Our starting design is a nanobody modelled against a U-box domain-containing protein from Emiliania huxleyi, with all three CDR loops touching a site made mostly of target loops.

The nanobody: EVQLVESGGGLVQPGGSLRLSCAASGRLSRFAVMAWYRQAPGKGRELVAGITLPGLTGYADSVKGRFTISRDNAKNTLYLQMNSLRPEDTAVYYCAAARELIPPEDWRNEELYDYWGQGTLVTVSS

The target: MAVQAEERRAAEAQGPSAAAEAPAAREEEPPADFICPITTELMIDPVMAADGHAYERTAMERWLATKSTSPMTGEALEHTFLSTIHVLRRQIREWQQARA

The two are predicted to dock like this:
Amino acid sequence: MAVQAEERRAAEAQGPSAAAEAPAAREEEPPADFICPITTELMIDPVMAADGHAYERTAMERWLATKSTSPMTGEALEHTFLSTIHVLRRQIREWQQARA
Amino acid sequence: EVQLVESGGGLVQPGGSLRLSCAASGRLSRFAVMAWYRQAPGKGRELVAGITLPGLTGYADSVKGRFTISRDNAKNTLYLQMNSLRPEDTAVYYCAAARELIPPEDWRNEELYDYWGQGTLVTVSS
């Protein structure tokens, strides 16, 4: 099967559309950059893989237990080391806390 | 619960085109992989095409160049554009989705998909 990458369409985040619906802000989707491509959930411990993309550490470790390819591109990874993305982790925590 | 509902099937002449739709009751952004499968009479279900949330696609050799998978997250809809249809494309077509990413080499493994539609029939006949 041939695999082709396409430019990803951004998920539409719908915040409050009427002035009277303040609770809808709690249902705002996180920025796409904060979402793990493997789990589709907000990352807690974002790590950088060899492909330059961010993933949830536990999800990427599970992926690498049986695969050596990029989850984003399907191409072989040059190495399997994962580095914490401290700036991204802080940004995600700040985004979450601003909504608490 | 997530529901997937296919539509757009029907009777078409060889060489014709159809576009299948799969409407989801949940957000498509919650599915790391979506796929189209098909099952011809008396045969097992087979993968037709798959697409990841970032847009990585893959196709069965039998449909490559004729079918195009796409997703519109704003409309919560997965599509399959089928061109240059042949009698051997006659089948019930199913939409499938997985919350967690499946590597492309494993998209043929039906057990990895969490949700399935009920199917839409495509008949290609002269």

Numbering is sequential along each chain, with no antibody scheme. In CDR3, Leu101 forms a backbone-to-backbone hydrogen bond with target Ile38 and nestles against target Ile38, Trp63 and Pro71. Pro103 rests on target Trp63 and Lys67, while Arg99, Glu100 and Glu105 form salt bridges with target Glu41, Arg62 and Lys67, respectively. CDR1 meets target Glu29 and Thr40, and CDR2 meets target Met72 and Thr73. Every structure and binding outcome here is computed, not measured.

What, is the predicted effect on binding of mutating proline 54 to phenylalanine? Positive. This CDR2 proline reaches only target Met72, whereas phenylalanine also covers target Pro37 and Pro71. Aromatic rings pack well against proline and methionine, which plausibly explains the gain. This candidate becomes the baseline, the best design so far, on which further mutations are made.

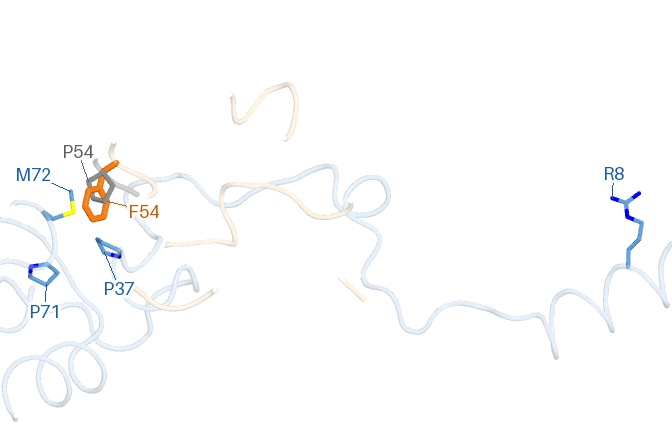
Proline 54 to phenylalanine near target Pro37, Pro71 and Met72, with the old side chain gray, the new one orange and target residues blue. These views use one predicted model apiece and draw its polar contacts as dashes; the text follows the consensus of the predictions, so the two can differ.

Is leucine 101 to glutamine worth pursuing? Not for binding, which is predicted to stay about the same. Glutamine loses target Pro71 but keeps the backbone bond and the packing against target Ile38 and Trp63, which apparently suffice. The baseline keeps leucine.

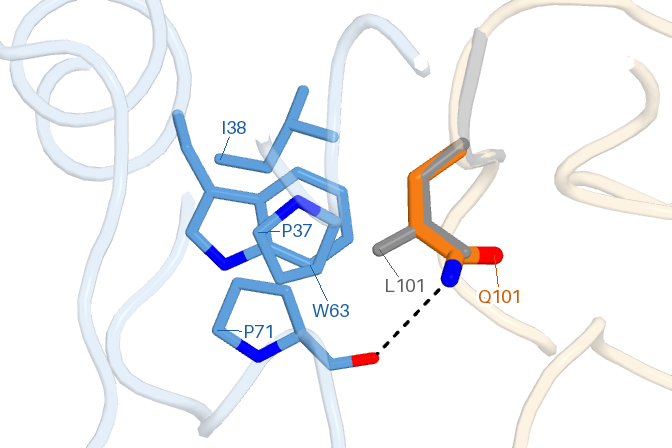
Leucine 101 to glutamine, overlaid near target Ile38, Trp63 and Pro71.

If we mutate alanine 32 to glycine and glutamate 100 to asparagine, does binding suffer? Yes, predicted binding suffers badly, and no reliable pose emerges. In the baseline, CDR1's Ala32 grazes target Pro37, Ile38 and Thr40, and Glu100 pairs with target Arg62. A looser loop or the missing charge could be responsible.

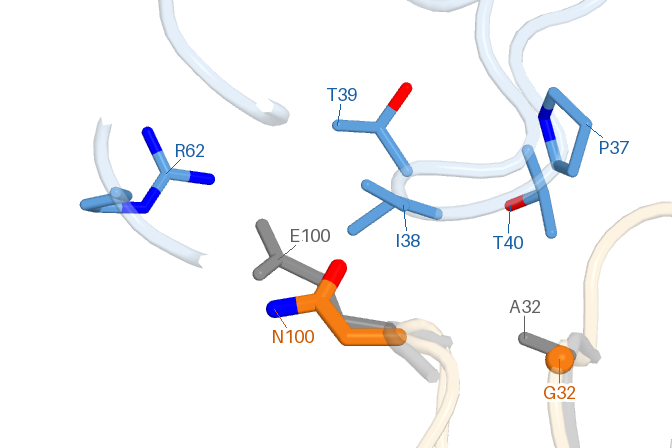
Alanine 32 to glycine and glutamate 100 to asparagine, laid onto the baseline pose near target Ile38, Thr40 and Arg62.

How should we characterise phenylalanine 54 to proline with leucine 112 to glutamate? As impaired binding, by prediction. Position 54 gives up target Pro37 and Pro71, and the nanobody shifts. Position 112, in CDR3, has no stable contact either way, so the lost ring is the likelier cause, given its earlier benefit.

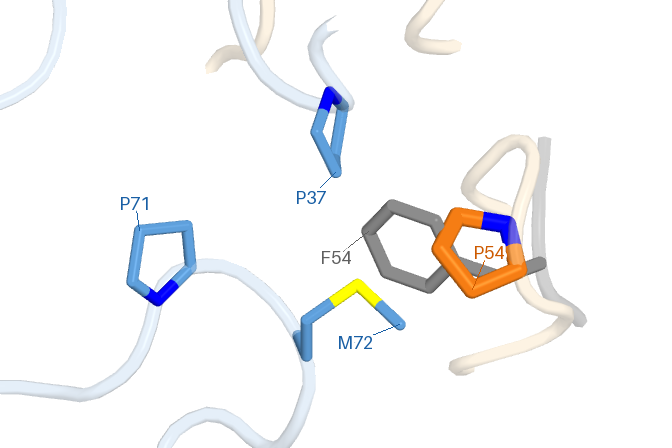
Phenylalanine 54 to proline beside target Pro37, Pro71 and Met72.

Suppose we mutate arginine 30 to serine: what happens to binding? Little change is expected. In the baseline, this CDR1 arginine forms a salt bridge with target Glu41 and a backbone hydrogen bond to target Thr40. Serine keeps only the hydrogen bond, so the bridge looks dispensable. We retain arginine.

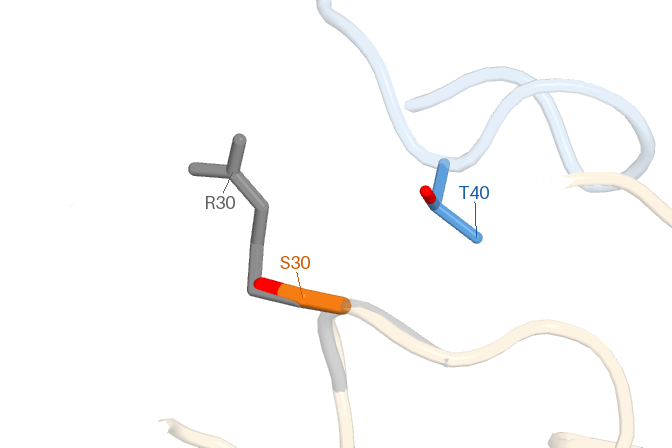
Arginine 30 to serine, overlaid beside target Thr40.

What do arginine 30 to leucine and leucine 53 to isoleucine do together? They impair predicted binding. Leu30 loses both polar links and merely brushes target Thr40, while position 53 in CDR2 loses its faint touch there. Binder Arg27 also stops packing against target Glu29. Since serine manages without the salt bridge, the other losses may matter more, though neither mutation is isolated.

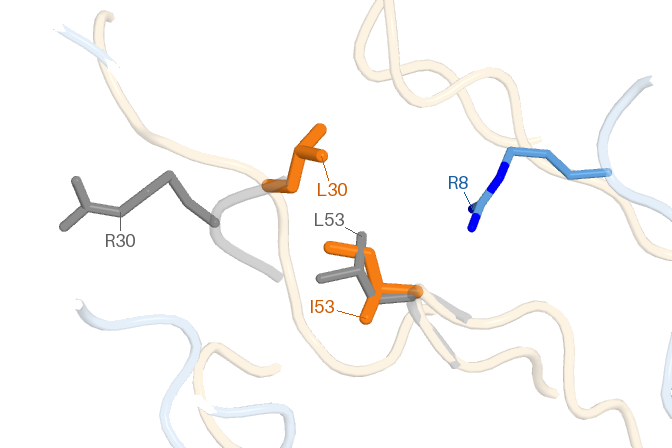
Arginine 30 to leucine and leucine 53 to isoleucine, overlaid, with target Arg8.

What is the computed effect of leucine 101 to isoleucine? Negative, and strongly so. Isoleucine keeps target Ile38 and Trp63 and loses target Pro71, just as the tolerated glutamine does, so contacts alone cannot explain it. Here the pose moves, perhaps because branching next to the backbone strains the loop.

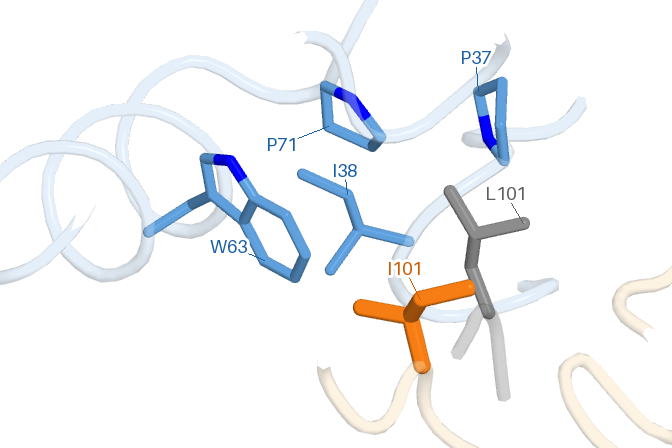
Leucine 101 to isoleucine among target Ile38, Trp63 and Pro71.

Is alanine 32 to threonine worth pursuing? No, it is predicted to bind worse. Threonine grazes the same residues, but the nanobody moves. Although Glu100 gains packing against target Ile38, Arg30 and Arg99 lose their backbone bonds to target Thr40, and Arg27 loses its packing against target Glu29. The extra bulk may nudge the loops out of place.

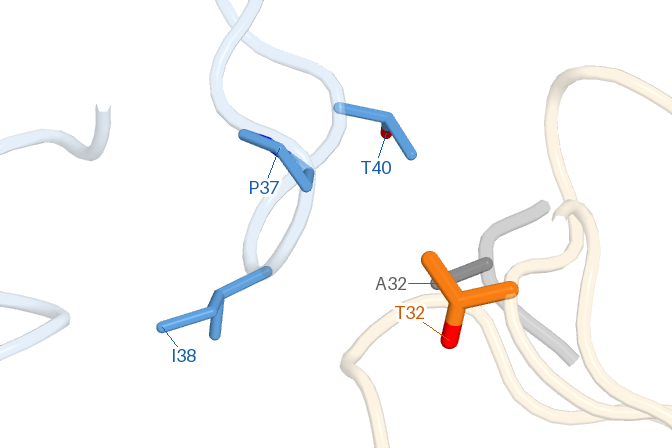
Alanine 32 to threonine beside target Pro37, Ile38 and Thr40.

If we mutate proline 103 to methionine, does binding suffer? Yes, it is expected to. Methionine still lies against target Trp63 and Lys67, but the pose changes. Proline's ring restricts the backbone, so it may be shaping CDR3 as well as touching the target.

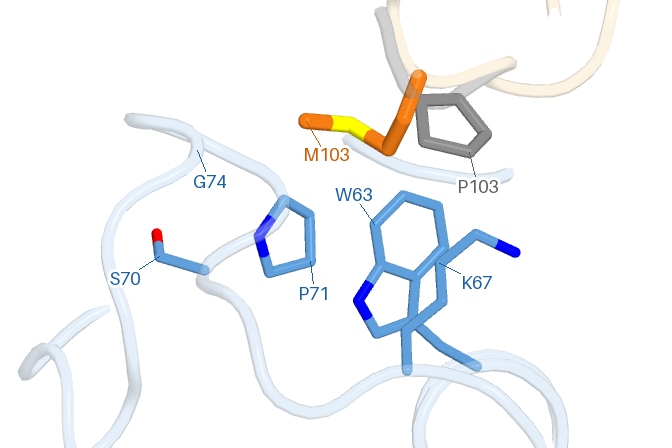
Proline 103 to methionine near target Trp63 and Lys67.

How would you characterise glutamate 105 to aspartate? As improved predicted binding. Despite its salt bridge in the starting design, Glu105 has no lasting contact in the baseline. The shorter aspartate keeps the charge and just reaches target Lys67 as the nanobody resettles. So faint a contact hardly explains the gain, but this candidate becomes the baseline.

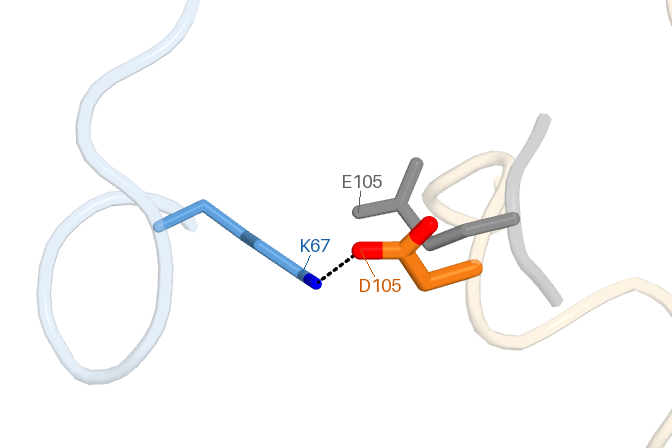
Glutamate 105 to aspartate near target Lys67.

Suppose we combine phenylalanine 54 to leucine with leucine 101 to tyrosine: what happens? Binding is expected to weaken greatly, and the candidate cannot be placed with confidence. We remove the ring now lying on target Pro37 and Met72 and may overcrowd the space by target Ile38 and Trp63. Either could contribute.

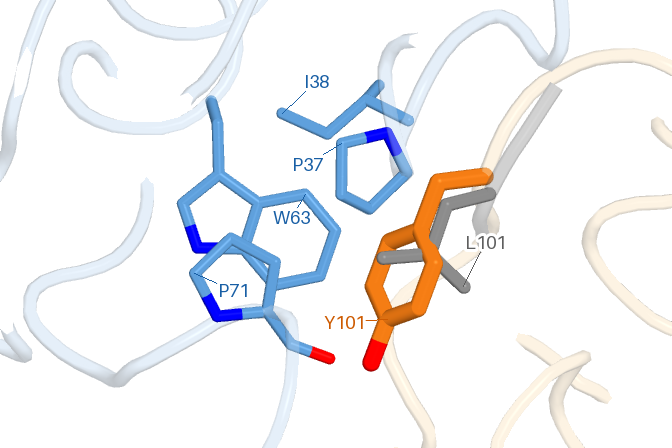
Leucine 101 to tyrosine, laid onto the baseline pose near target Ile38, Trp63 and Pro71.

What do arginine 99 to leucine and proline 103 to serine do to binding? They impair it severely in the prediction, leaving the pose uncertain. Leucine cannot form arginine's salt bridge with target Glu41, and serine lacks the rigid ring that rests on target Trp63. We cannot separate their effects.

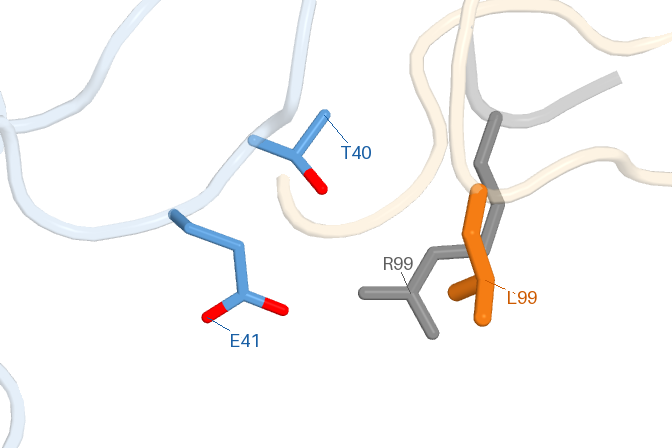
Arginine 99 to leucine beside target Thr40 and Glu41.

What is the modelled effect of arginine 99 to lysine with proline 103 to tryptophan? Negative, by a wide margin. Lysine preserves the links to target Thr40 and Glu41. Tryptophan keeps target Trp63 but trades target Lys67 for Thr73 and Gly74; the pose shifts, and binder Leu56 leaves target Thr73. The bulky tryptophan is the likelier cause, though it is not tested alone.

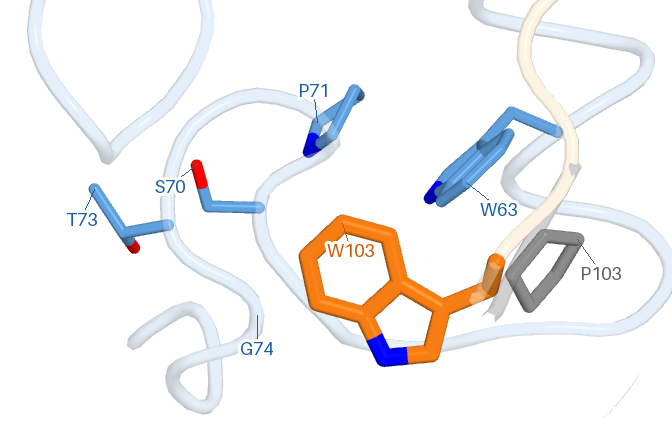
Proline 103 to tryptophan, overlaid near target Trp63, Thr73 and Gly74.

Is proline 103 to methionine worth pursuing now that the baseline carries Asp105? No, it is predicted to bind far worse. Contacts with target Trp63 and Lys67 again survive, which suggests that proline's value lies in its shape or rigidity.

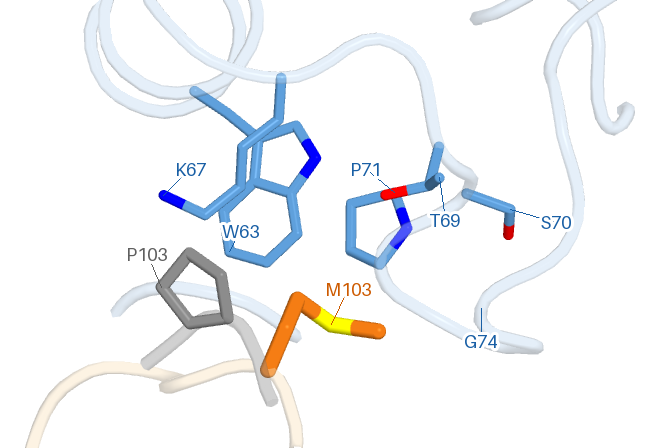
Proline 103 to methionine among target Trp63, Lys67 and Pro71.

If we mutate phenylalanine 31 to asparagine and leucine 101 to threonine, does binding suffer? Yes, computed binding falls sharply, with no dependable pose. Phe31 only skims target Thr40, though it might support CDR1. Threonine branches like isoleucine and offers target Ile38 and Trp63 less nonpolar surface, but the blame could lie with either mutation.

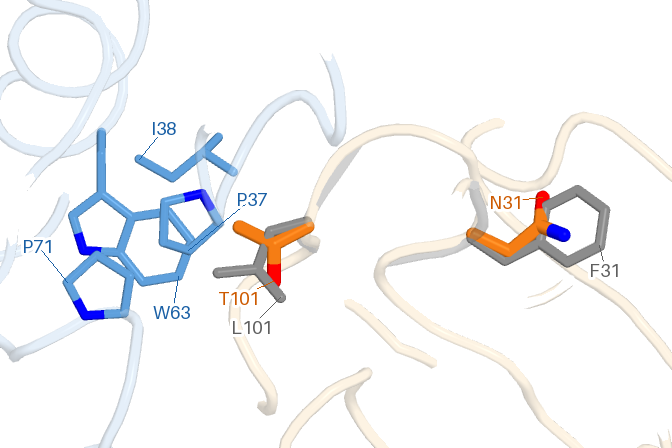
Phenylalanine 31 to asparagine and leucine 101 to threonine, laid onto the baseline pose near target Ile38 and Trp63.

How do we characterise phenylalanine 54 to leucine with leucine 101 to isoleucine? As greatly impaired binding in the prediction, without a trustworthy pose. Both positions normally cover the target's nonpolar patch, from Met72 to Trp63. Isoleucine alone is very damaging on the earlier baseline, so we learn little about Leu54.

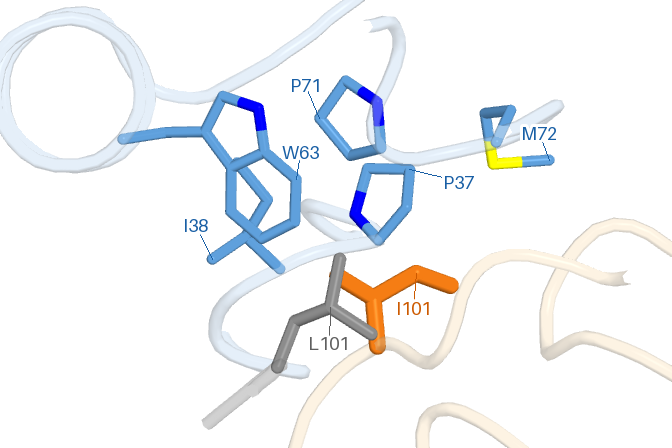
Leucine 101 to isoleucine near target Ile38, Trp63, Pro71 and Met72.

Suppose we introduce serine 29 to arginine and proline 104 to isoleucine: what happens to binding? It is predicted to improve. The binder's Ser29 only brushes target Thr40, whereas Arg29 forms a salt bridge with target Glu29. In the shifted pose, binder Arg30 also pairs with that glutamate and meets target Ile35, giving up its backbone bond to target Thr40. Position 104 makes no lasting contact either way. Charge pairing is a plausible explanation, although Ile104 may reshape CDR3. Both mutations enter the baseline.

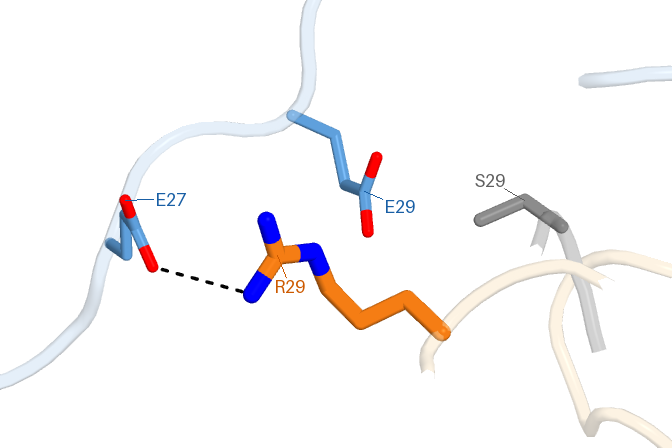
Serine 29 to arginine, overlaid near target Glu27 and Glu29.

What does leucine 53 to glycine do? It leaves predicted binding about unchanged. Light touches on target Ile35 and Thr40 disappear, the pose adjusts, and binder Asp106 gains a salt bridge with target Lys67. The leucine may contribute little, or the changes may cancel. The baseline stands.

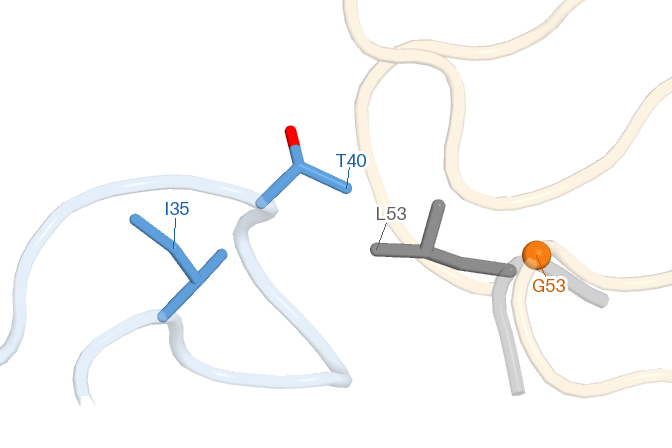
Leucine 53 to glycine beside target Ile35 and Thr40.

The best design therefore carries serine 29 to arginine, proline 54 to phenylalanine, proline 104 to isoleucine and glutamate 105 to aspartate. It is predicted to bind far better than the start, with a confidently modelled interface.

Its sequence: EVQLVESGGGLVQPGGSLRLSCAASGRLRRFAVMAWYRQAPGKGRELVAGITLFGLTGYADSVKGRFTISRDNAKNTLYLQMNSLRPEDTAVYYCAAARELIPIDDWRNEELYDYWGQGTLVTVSS

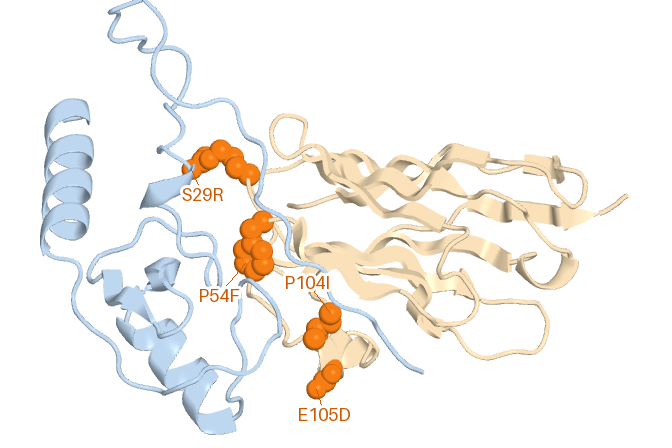
The final complex, with the target pale blue, the binder pale orange and side chains that differ from the start as orange spheres.

So what does this target want? The predictions favor covering its nonpolar patch, with an aromatic ring at binder position 54 over target Pro37, Pro71 and Met72, Leu56 against target Thr73, leucine at 101 against target Ile38 and Trp63 (glutamine is tolerated), and proline at 103 against target Trp63 and Lys67. Around that patch they favor complementary charges: arginines at 29 and 30 for target Glu29, a positive residue at 99 for target Glu41, glutamate at 100 for target Arg62, and aspartate at 105 near target Lys67. They favor keeping alanine at 32, and they discourage branching next to the backbone at 101 or trading the proline at 103 for something larger.